An arginine on a helix of the target, an HTH MerR-type domain-containing protein from Actinomycetota, lay at the heart of the site, where both chains of the starting antibody Fv met it.

Target: MAKQSFSGSQAAQIAGITYRQLDYWARTNLIRPSLSDAKGSGSRRSYEYRDLLELKVIKQLLDAGIKLESVREVFNYLTLAR

Starting Fv: VH: QVQLQESGPGLVKPSETLSLTCTVSGGSVSSSDDYVGWIRQPPGKGLEWIGSIFDEDLADYNPSLKSRVTISVDTSKNQFSLKMNSMTAADTAVYYCAREASFYSEEDGYTIINPLDYWGQGTLVTVSS VL: QSALTQPPSVSGAPGQRVAISCTGSSANIDSDHFVHWYQQLPRTAPKLLIYGGNKRASGVPDRFSGSQSGTSASLVITGLQPEDEADYFCQSIDDRDMDIVFGTGTKVTVL

The two are predicted to dock like this:
Amino acid sequence: MAKQSFSGSQAAQIAGITYRQLDYWARTNLIRPSLSDAKGSGSRRSYEYRDLLELKVIKQLLDAGIKLESVREVFNYLTLAR
Amino acid sequence: QVQLQESGPGLVKPSETLSLTCTVSGGSVSSSDDYVGWIRQPPGKGLEWIGSIFDEDLADYNPSLKSRVTISVDTSKNQFSLKMNSMTAADTAVYYCAREASFYSEEDGYTIINPLDYWGQGTLVTVSS
Amino acid sequence: QSALTQPPSVSGAPGQRVAISCTGSSANIDSDHFVHWYQQLPRTAPKLLIYGGNKRASGVPDRFSGSQSGTSASLVITGLQPEDEADYFCQSIDDRDMDIVFGTGTKVTVL
């Protein structure tokens, strides 16, 4: 297996966030799973290791009191720069 | 059109467990990208979100209730269940299930989520000896 | 999680305008956190009235309108009718867990 994938449930657990957080961020284009973003069941989303790191960063920013709106501005900028 | 209906006992004794079922018709729980939420309303008072579940038993709960609430889904019956342990008189309320919807905004490329667009009729649960 | 703050009651005569405020914080009301509104007629389930801050649900008369700015949202009823006498709740989510948060509720009385 060339790369490991994680379900939405596994990604949420590893990142220390709720499934609602992970789902909301995906549906509102803050961070989408890089491997698969199928509609319907959240268990069909497939994340890679880099995605998990980004989820953890978002959580750390929110835990530090940064508003979600500000987090979106940073991530939208980084996405466009890529 | 999606319809939701609550069912379960209307009377629960103190310290016992409430068990309610929400039956969804006009759609399948396994193909929805929407949640089913449970909300309660004590008589004459406001609305309190209890928790919500996706169709794969991915549930999230109001932190104030989480220690005694379990929400689950039975996809074969198109049913969502609520169990709440250690009931007290303060838990007397009308219990609703409702669908959390999502709507895409083309204007902003942004999804509007979590409006509760379809509600069940509610079922009154009284906690009394 | 904190409830969103609404006035307990507002009143108006038929044909008048009433407004209901919904006050939160940047953790639940801002450009990322849309406010939804529900009408609850006596002895009935709540019904979605306004979603996404300003969009009317299907079948809702245009005398109902919503807006949000900063950490507040507002529901306005113009041309108040006797059938508008109901409880009104705002709803958003919290910024950390995306949990549903309801407002404290406002009773609208038509004089």

None of these binders was made or assayed, so all structures and binding effects are predictions. Numbering is sequential along each chain. Binder residues are marked VH or VL, and unmarked ones are the target's.

That arginine, Arg20, formed a salt bridge with VH Glu100. VH also covered Tyr19 and Arg27, while VL engaged Tyr24, Asp63, Leu68 and Arg72. This design was the first lead.

## Variant 1

Tryptophan in place of VH Tyr35, serine in place of VH Glu56 and isoleucine in place of VH Leu58 had essentially no effect on predicted binding. The larger ring kept the hydrogen bond to Asp23 and reached Arg20, while the isoleucine lost Ser9. Arg20 gained some partners and lost others. The swaps were dropped.

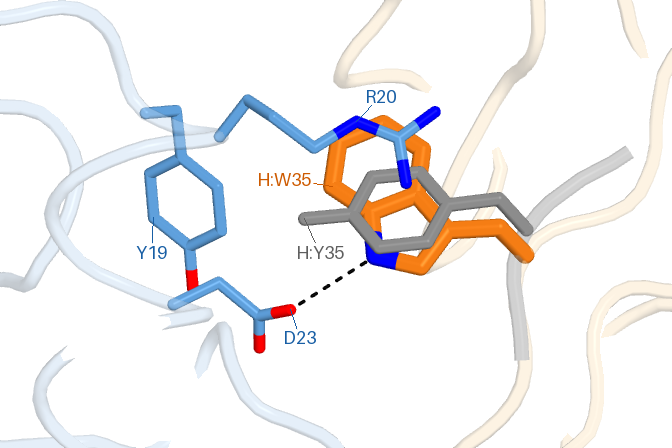
Tryptophan (orange) in place of VH Tyr35 (gray), with target Tyr19, Arg20 and Asp23 (blue). Only one of the repeated predictions is pictured each time, with dashes for its possible hydrogen bonds; the text counts only contacts that most of the models share.

## Variant 2

As for isoleucine in place of VH Leu58, tyrosine in place of VL Asp95 and threonine in place of VL Asp97, predicted binding suffered badly. VL Asp95 had hydrogen-bonded to the Leu68 backbone, but the new complex could not be modelled reliably, leaving the cause open.

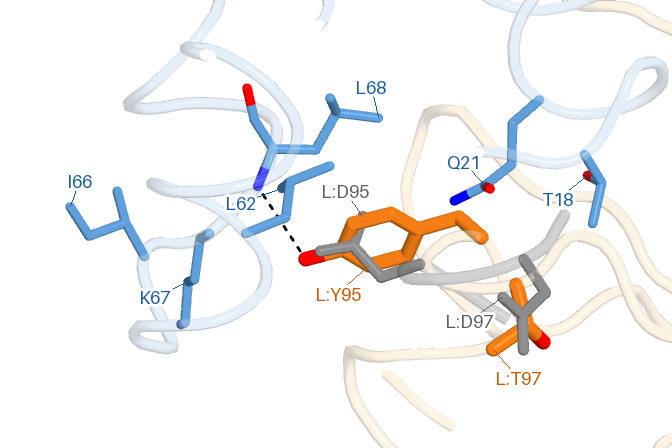
Tyrosine and threonine in place of VL Asp95 and VL Asp97, near Thr18, Gln21 and Leu68.

## Variant 3

With tyrosine in place of VH Glu56, phenylalanine in place of VH Glu100 and glutamine in place of VH Gly109, the Fv was predicted to bind less tightly. No dependable structure emerged. Only VH Glu100 had held a steady contact, so losing its charge opposite Arg20 was a plausible cause.

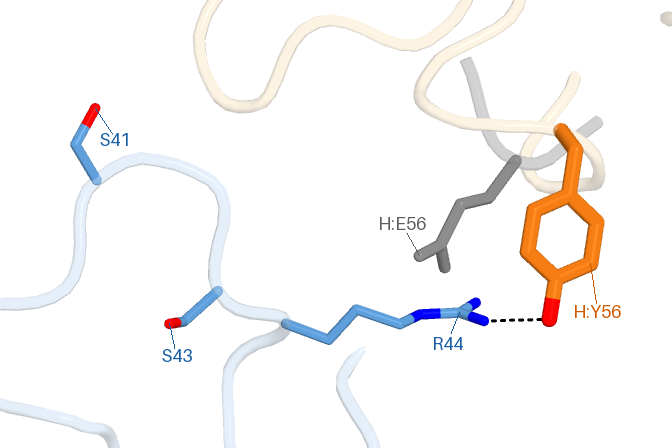
Tyrosine in place of VH Glu56, near Ser41, Ser43 and Arg44.

## Variant 4

Threonine in place of VL Asp97 left computed binding about the same and was not kept. Both side chains merely grazed Thr18, Arg20 and Gln21. VL Asp95 lost its hydrogen bond to Leu68 at no evident cost.

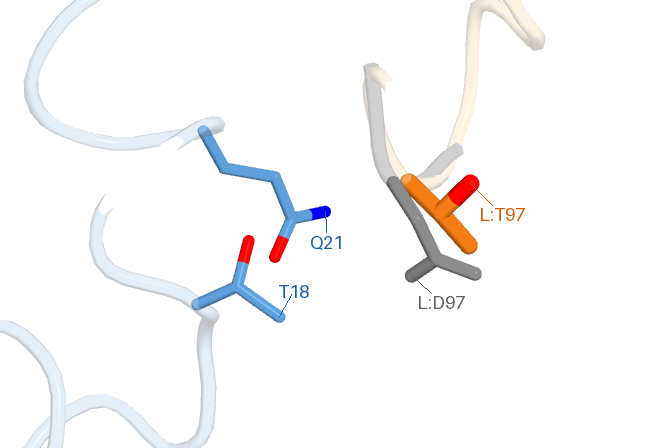
Threonine in place of VL Asp97, beside Thr18 and Gln21.

## Variant 5

In the case of arginine in place of VH Ser32, predicted binding was unaffected, and the current lead stood. The serine had brushed Gly40 and Ser41, and the arginine found no lasting partner.

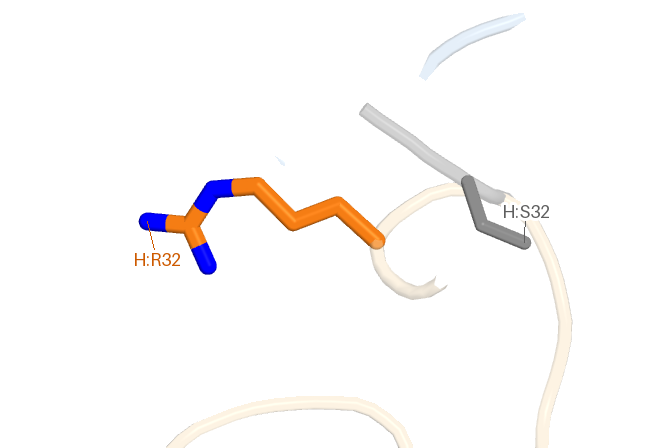
Arginine in place of VH Ser32, with the old binder overlaid on the new pose and no target residue close enough to draw.

## Variant 6

With isoleucine in place of VH Leu58, arginine in place of VH Tyr110 and threonine in place of VL Asp97, the Fv was predicted to bind more tightly and became the current lead. The isoleucine still rested against Ser9 and Tyr19, the arginine just reached Tyr24, and the threonine stayed peripheral. Arg20 traded contacts with VH Trp49 and VL Met98 for a hydrogen bond to VH Ser52 and packing against VH Phe54. VL Asp32 added a hydrogen bond to Tyr24. These indirect changes may have helped, but no single swap could be credited.

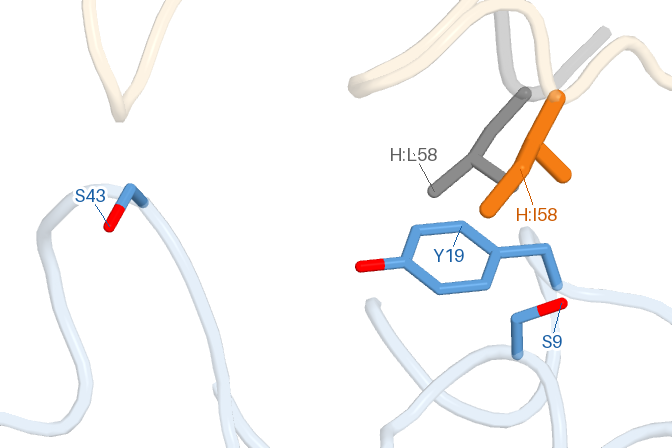
Isoleucine in place of VH Leu58, with Ser9, Tyr19 and Ser43.

## Variant 7

Asparagine in place of VH Ser32 and methionine in place of VL Ile93 made little difference to modelled binding, and neither was retained. Methionine preserved the nonpolar contact with Tyr24, while asparagine exchanged packing against Gly42 for glancing contacts.

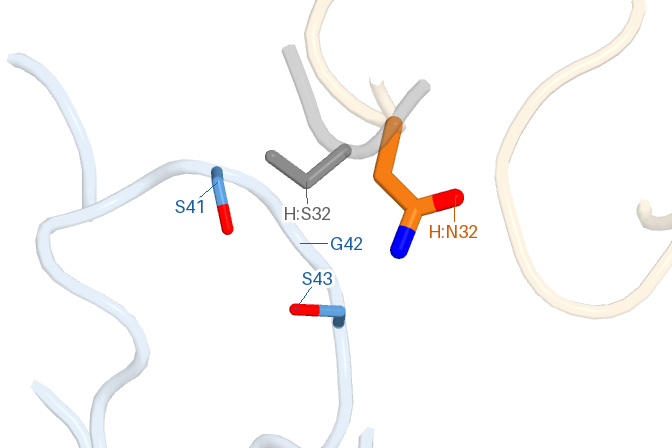
Asparagine in place of VH Ser32, near Ser41, Gly42 and Ser43.

## Variant 8

As for tryptophan in place of both VH Phe54 and VH Ile58, predicted binding suffered. Both rings still met Tyr19, but the first left Arg20 for Gly42 and Ser43, and the second left Ser9 for Gln13. Together they may have been too bulky to sit well around Tyr19.

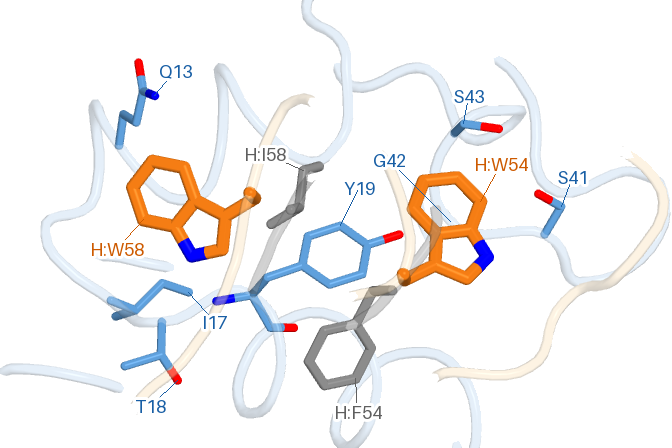
Tryptophans in place of VH Phe54 and VH Ile58, with Gln13, Tyr19, Gly42 and Ser43.

## Variant 9

With tyrosine in place of VL Asp95, the Fv was expected to bind less tightly. The aspartate had nestled against Lys67 and Leu68 and hydrogen-bonded to the Leu68 backbone, whereas the tyrosine lay against Leu62. VL Ile93 also lost Tyr24. Since variant 4 had shed that hydrogen bond harmlessly, poor fit of the large ring seemed the likelier cause.

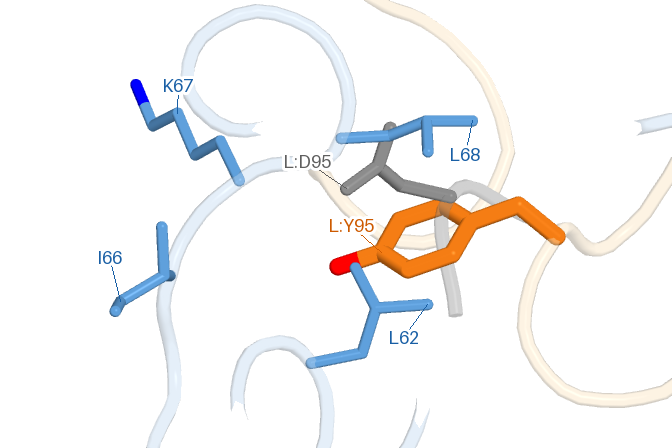
Tyrosine in place of VL Asp95, with Leu62, Lys67 and Leu68.

## Variant 10

Asparagine in place of VL Asp32 weakened predicted binding. Its backbone still bonded to Tyr24, but the side chain lost its own hydrogen bond there and its salt bridge with Arg72. Asparagine is nearly the same shape as aspartate, which suggested that the charge mattered.

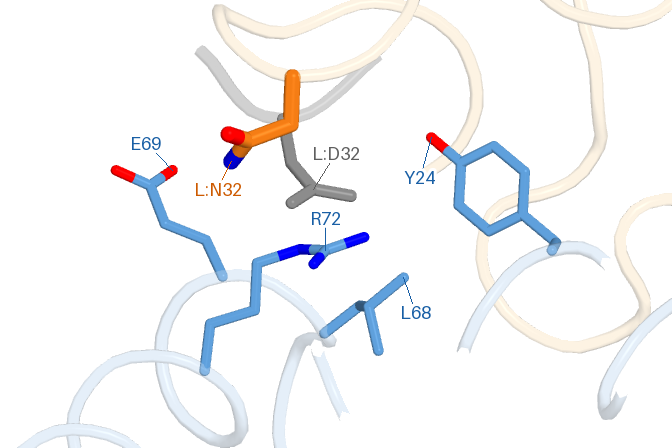
Asparagine in place of VL Asp32, with Tyr24, Leu68, Glu69 and Arg72.

## Variant 11

In the case of methionine in place of VH Asp33, tyrosine in place of VL Ser26 and isoleucine in place of VL Ser31, computed binding fell sharply. Being nonpolar, the methionine could not keep the salt bridge with Arg27, nor the isoleucine the hydrogen bond to Glu69. The tyrosine only skimmed Lys67, and VL Arg96 lost its bridge to Asp63. These losses probably added up.

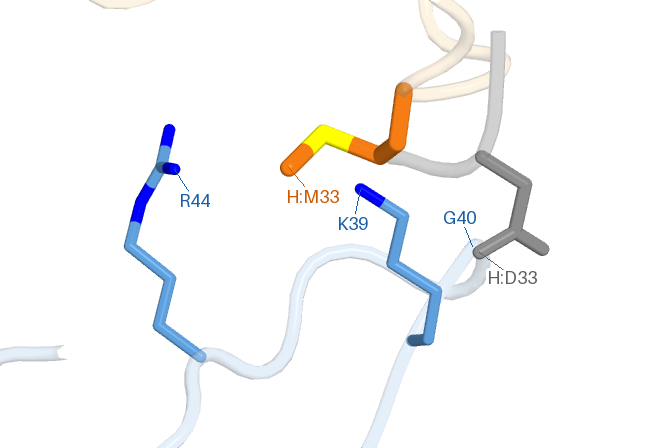
Methionine in place of VH Asp33, near Lys39, Gly40 and Arg44, with the old binder overlaid on the new pose.

## Variant 12

With arginine in place of VH Asp33, asparagine in place of VH Asp55 and tyrosine in place of VL Asp95, the Fv was predicted to bind less tightly. The salt bridge with Arg27 gave way to a positive charge near Arg27 and Arg45, and VH Phe54 came off Tyr19 and Arg20. Repulsion was plausible, but the tyrosine had already been costly alone.

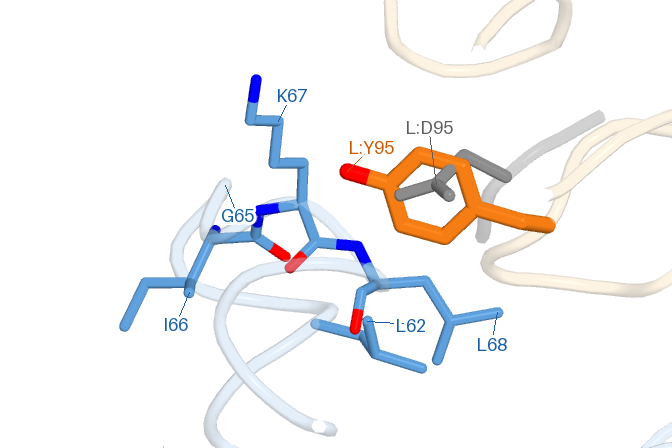
Tyrosine in place of VL Asp95, near Leu62, Gly65, Lys67 and Leu68.

## Variant 13

Aspartate in place of VH Glu106 and leucine in place of VL Ile93 improved predicted binding, and both entered the current lead. Neither acid engaged the target steadily, and the leucine left Tyr24 to graze Arg20. The pose shifted, however: VH Asp60 gained packing and a hydrogen bond to the Tyr19 backbone, and VL Asp32 settled against Tyr24. This may have outweighed contacts lost at Arg27 and Lys67.

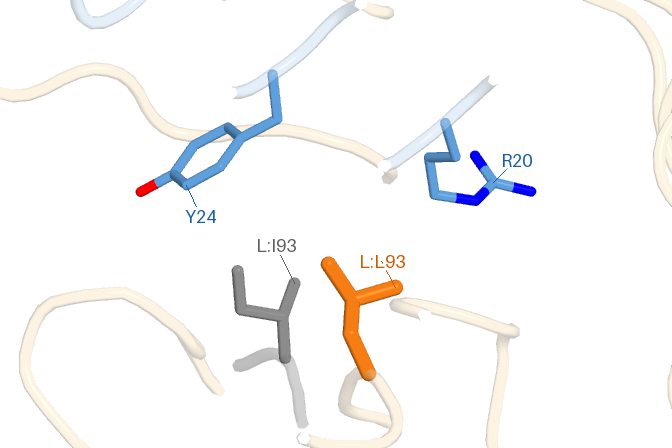
Leucine in place of VL Ile93, with Arg20 and Tyr24.

## Variant 14

As for proline in place of VL Phe34, modelled binding improved, and the swap joined the current lead. Neither residue made steady contact with the target, so the interface did not explain the gain. Proline may have stiffened the loop bearing VL Asp32.

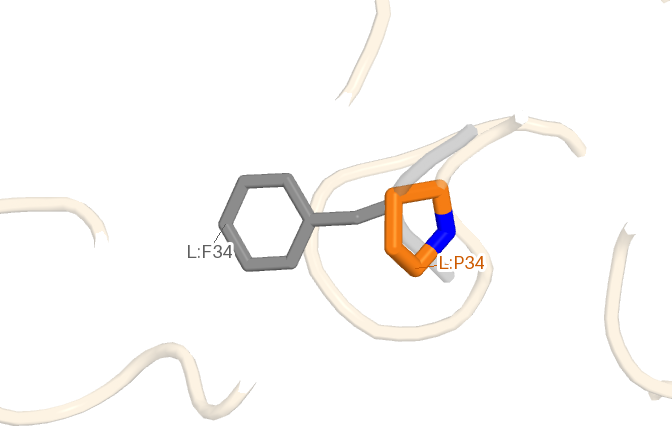
Proline in place of VL Phe34, with no target residue near enough to show.

## Variant 15

With leucine in place of VH Phe54, arginine in place of VL Ser31 and asparagine in place of VL Thr97, the Fv was predicted to bind far less tightly. The asparagine kept the threonine's hold on Thr18, and the arginine remained marginal. The leucine lost Arg20, as did VH Ser52, while VH Tyr35 lost contacts with Asp23 and Arg27. This hinted at the missing ring, though no swap was isolated.

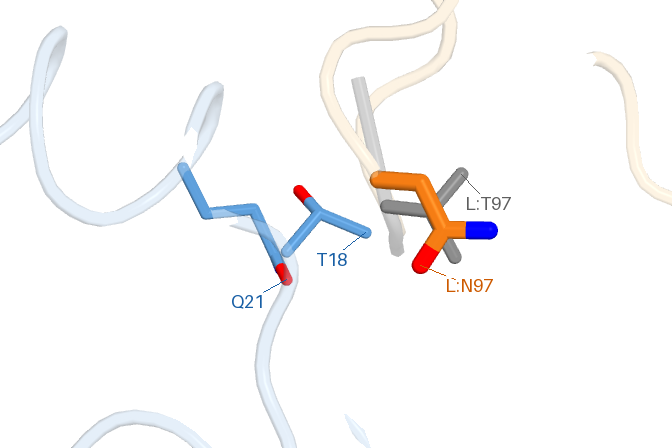
Asparagine in place of VL Thr97, beside Thr18 and Gln21.

## The design and the site

Variant 14 was the best overall, with predicted binding far better than at the start. It carried VH Ile58, VH Asp106, VH Arg110, VL Pro34, VL Leu93 and VL Thr97.

Final Fv: VH: QVQLQESGPGLVKPSETLSLTCTVSGGSVSSSDDYVGWIRQPPGKGLEWIGSIFDEDIADYNPSLKSRVTISVDTSKNQFSLKMNSMTAADTAVYYCAREASFYSDEDGRTIINPLDYWGQGTLVTVSS VL: QSALTQPPSVSGAPGQRVAISCTGSSANIDSDHPVHWYQQLPRTAPKLLIYGGNKRASGVPDRFSGSQSGTSASLVITGLQPEDEADYFCQSLDDRTMDIVFGTGTKVTVL

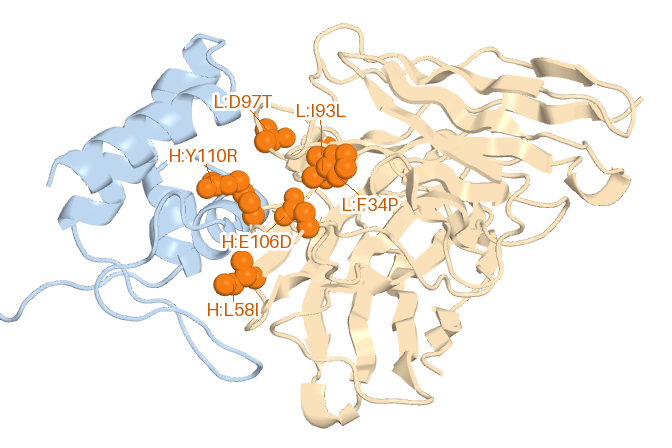
The final complex, with the target pale blue, the binder pale orange and side chains changed from the start as orange spheres.

The predictions favored acids facing the target's arginines: VL Asp32 at Arg72, the most direct case, along with VH Glu100 at Arg20 and VH Asp33 at Arg27. Around Tyr19 and Arg20 they favored the aromatic VH Phe54 beside a medium aliphatic residue at VH position 58, with hydrogen bonds from VH Ser52 and VH Asp60. VH Tyr35 bonded to Asp23, VL Arg96 paired with Asp63, and VL Met98 supplied nonpolar packing against Arg20 and Tyr24. Proline at VL position 34 helped from outside the interface.

They disfavored neutralizing VL Asp32, tyrosine at VL position 95 and paired tryptophans around Tyr19. On the evidence of combined swaps only, they also argued against removing the acids facing Arg20 and Arg27 or the ring of VH Phe54.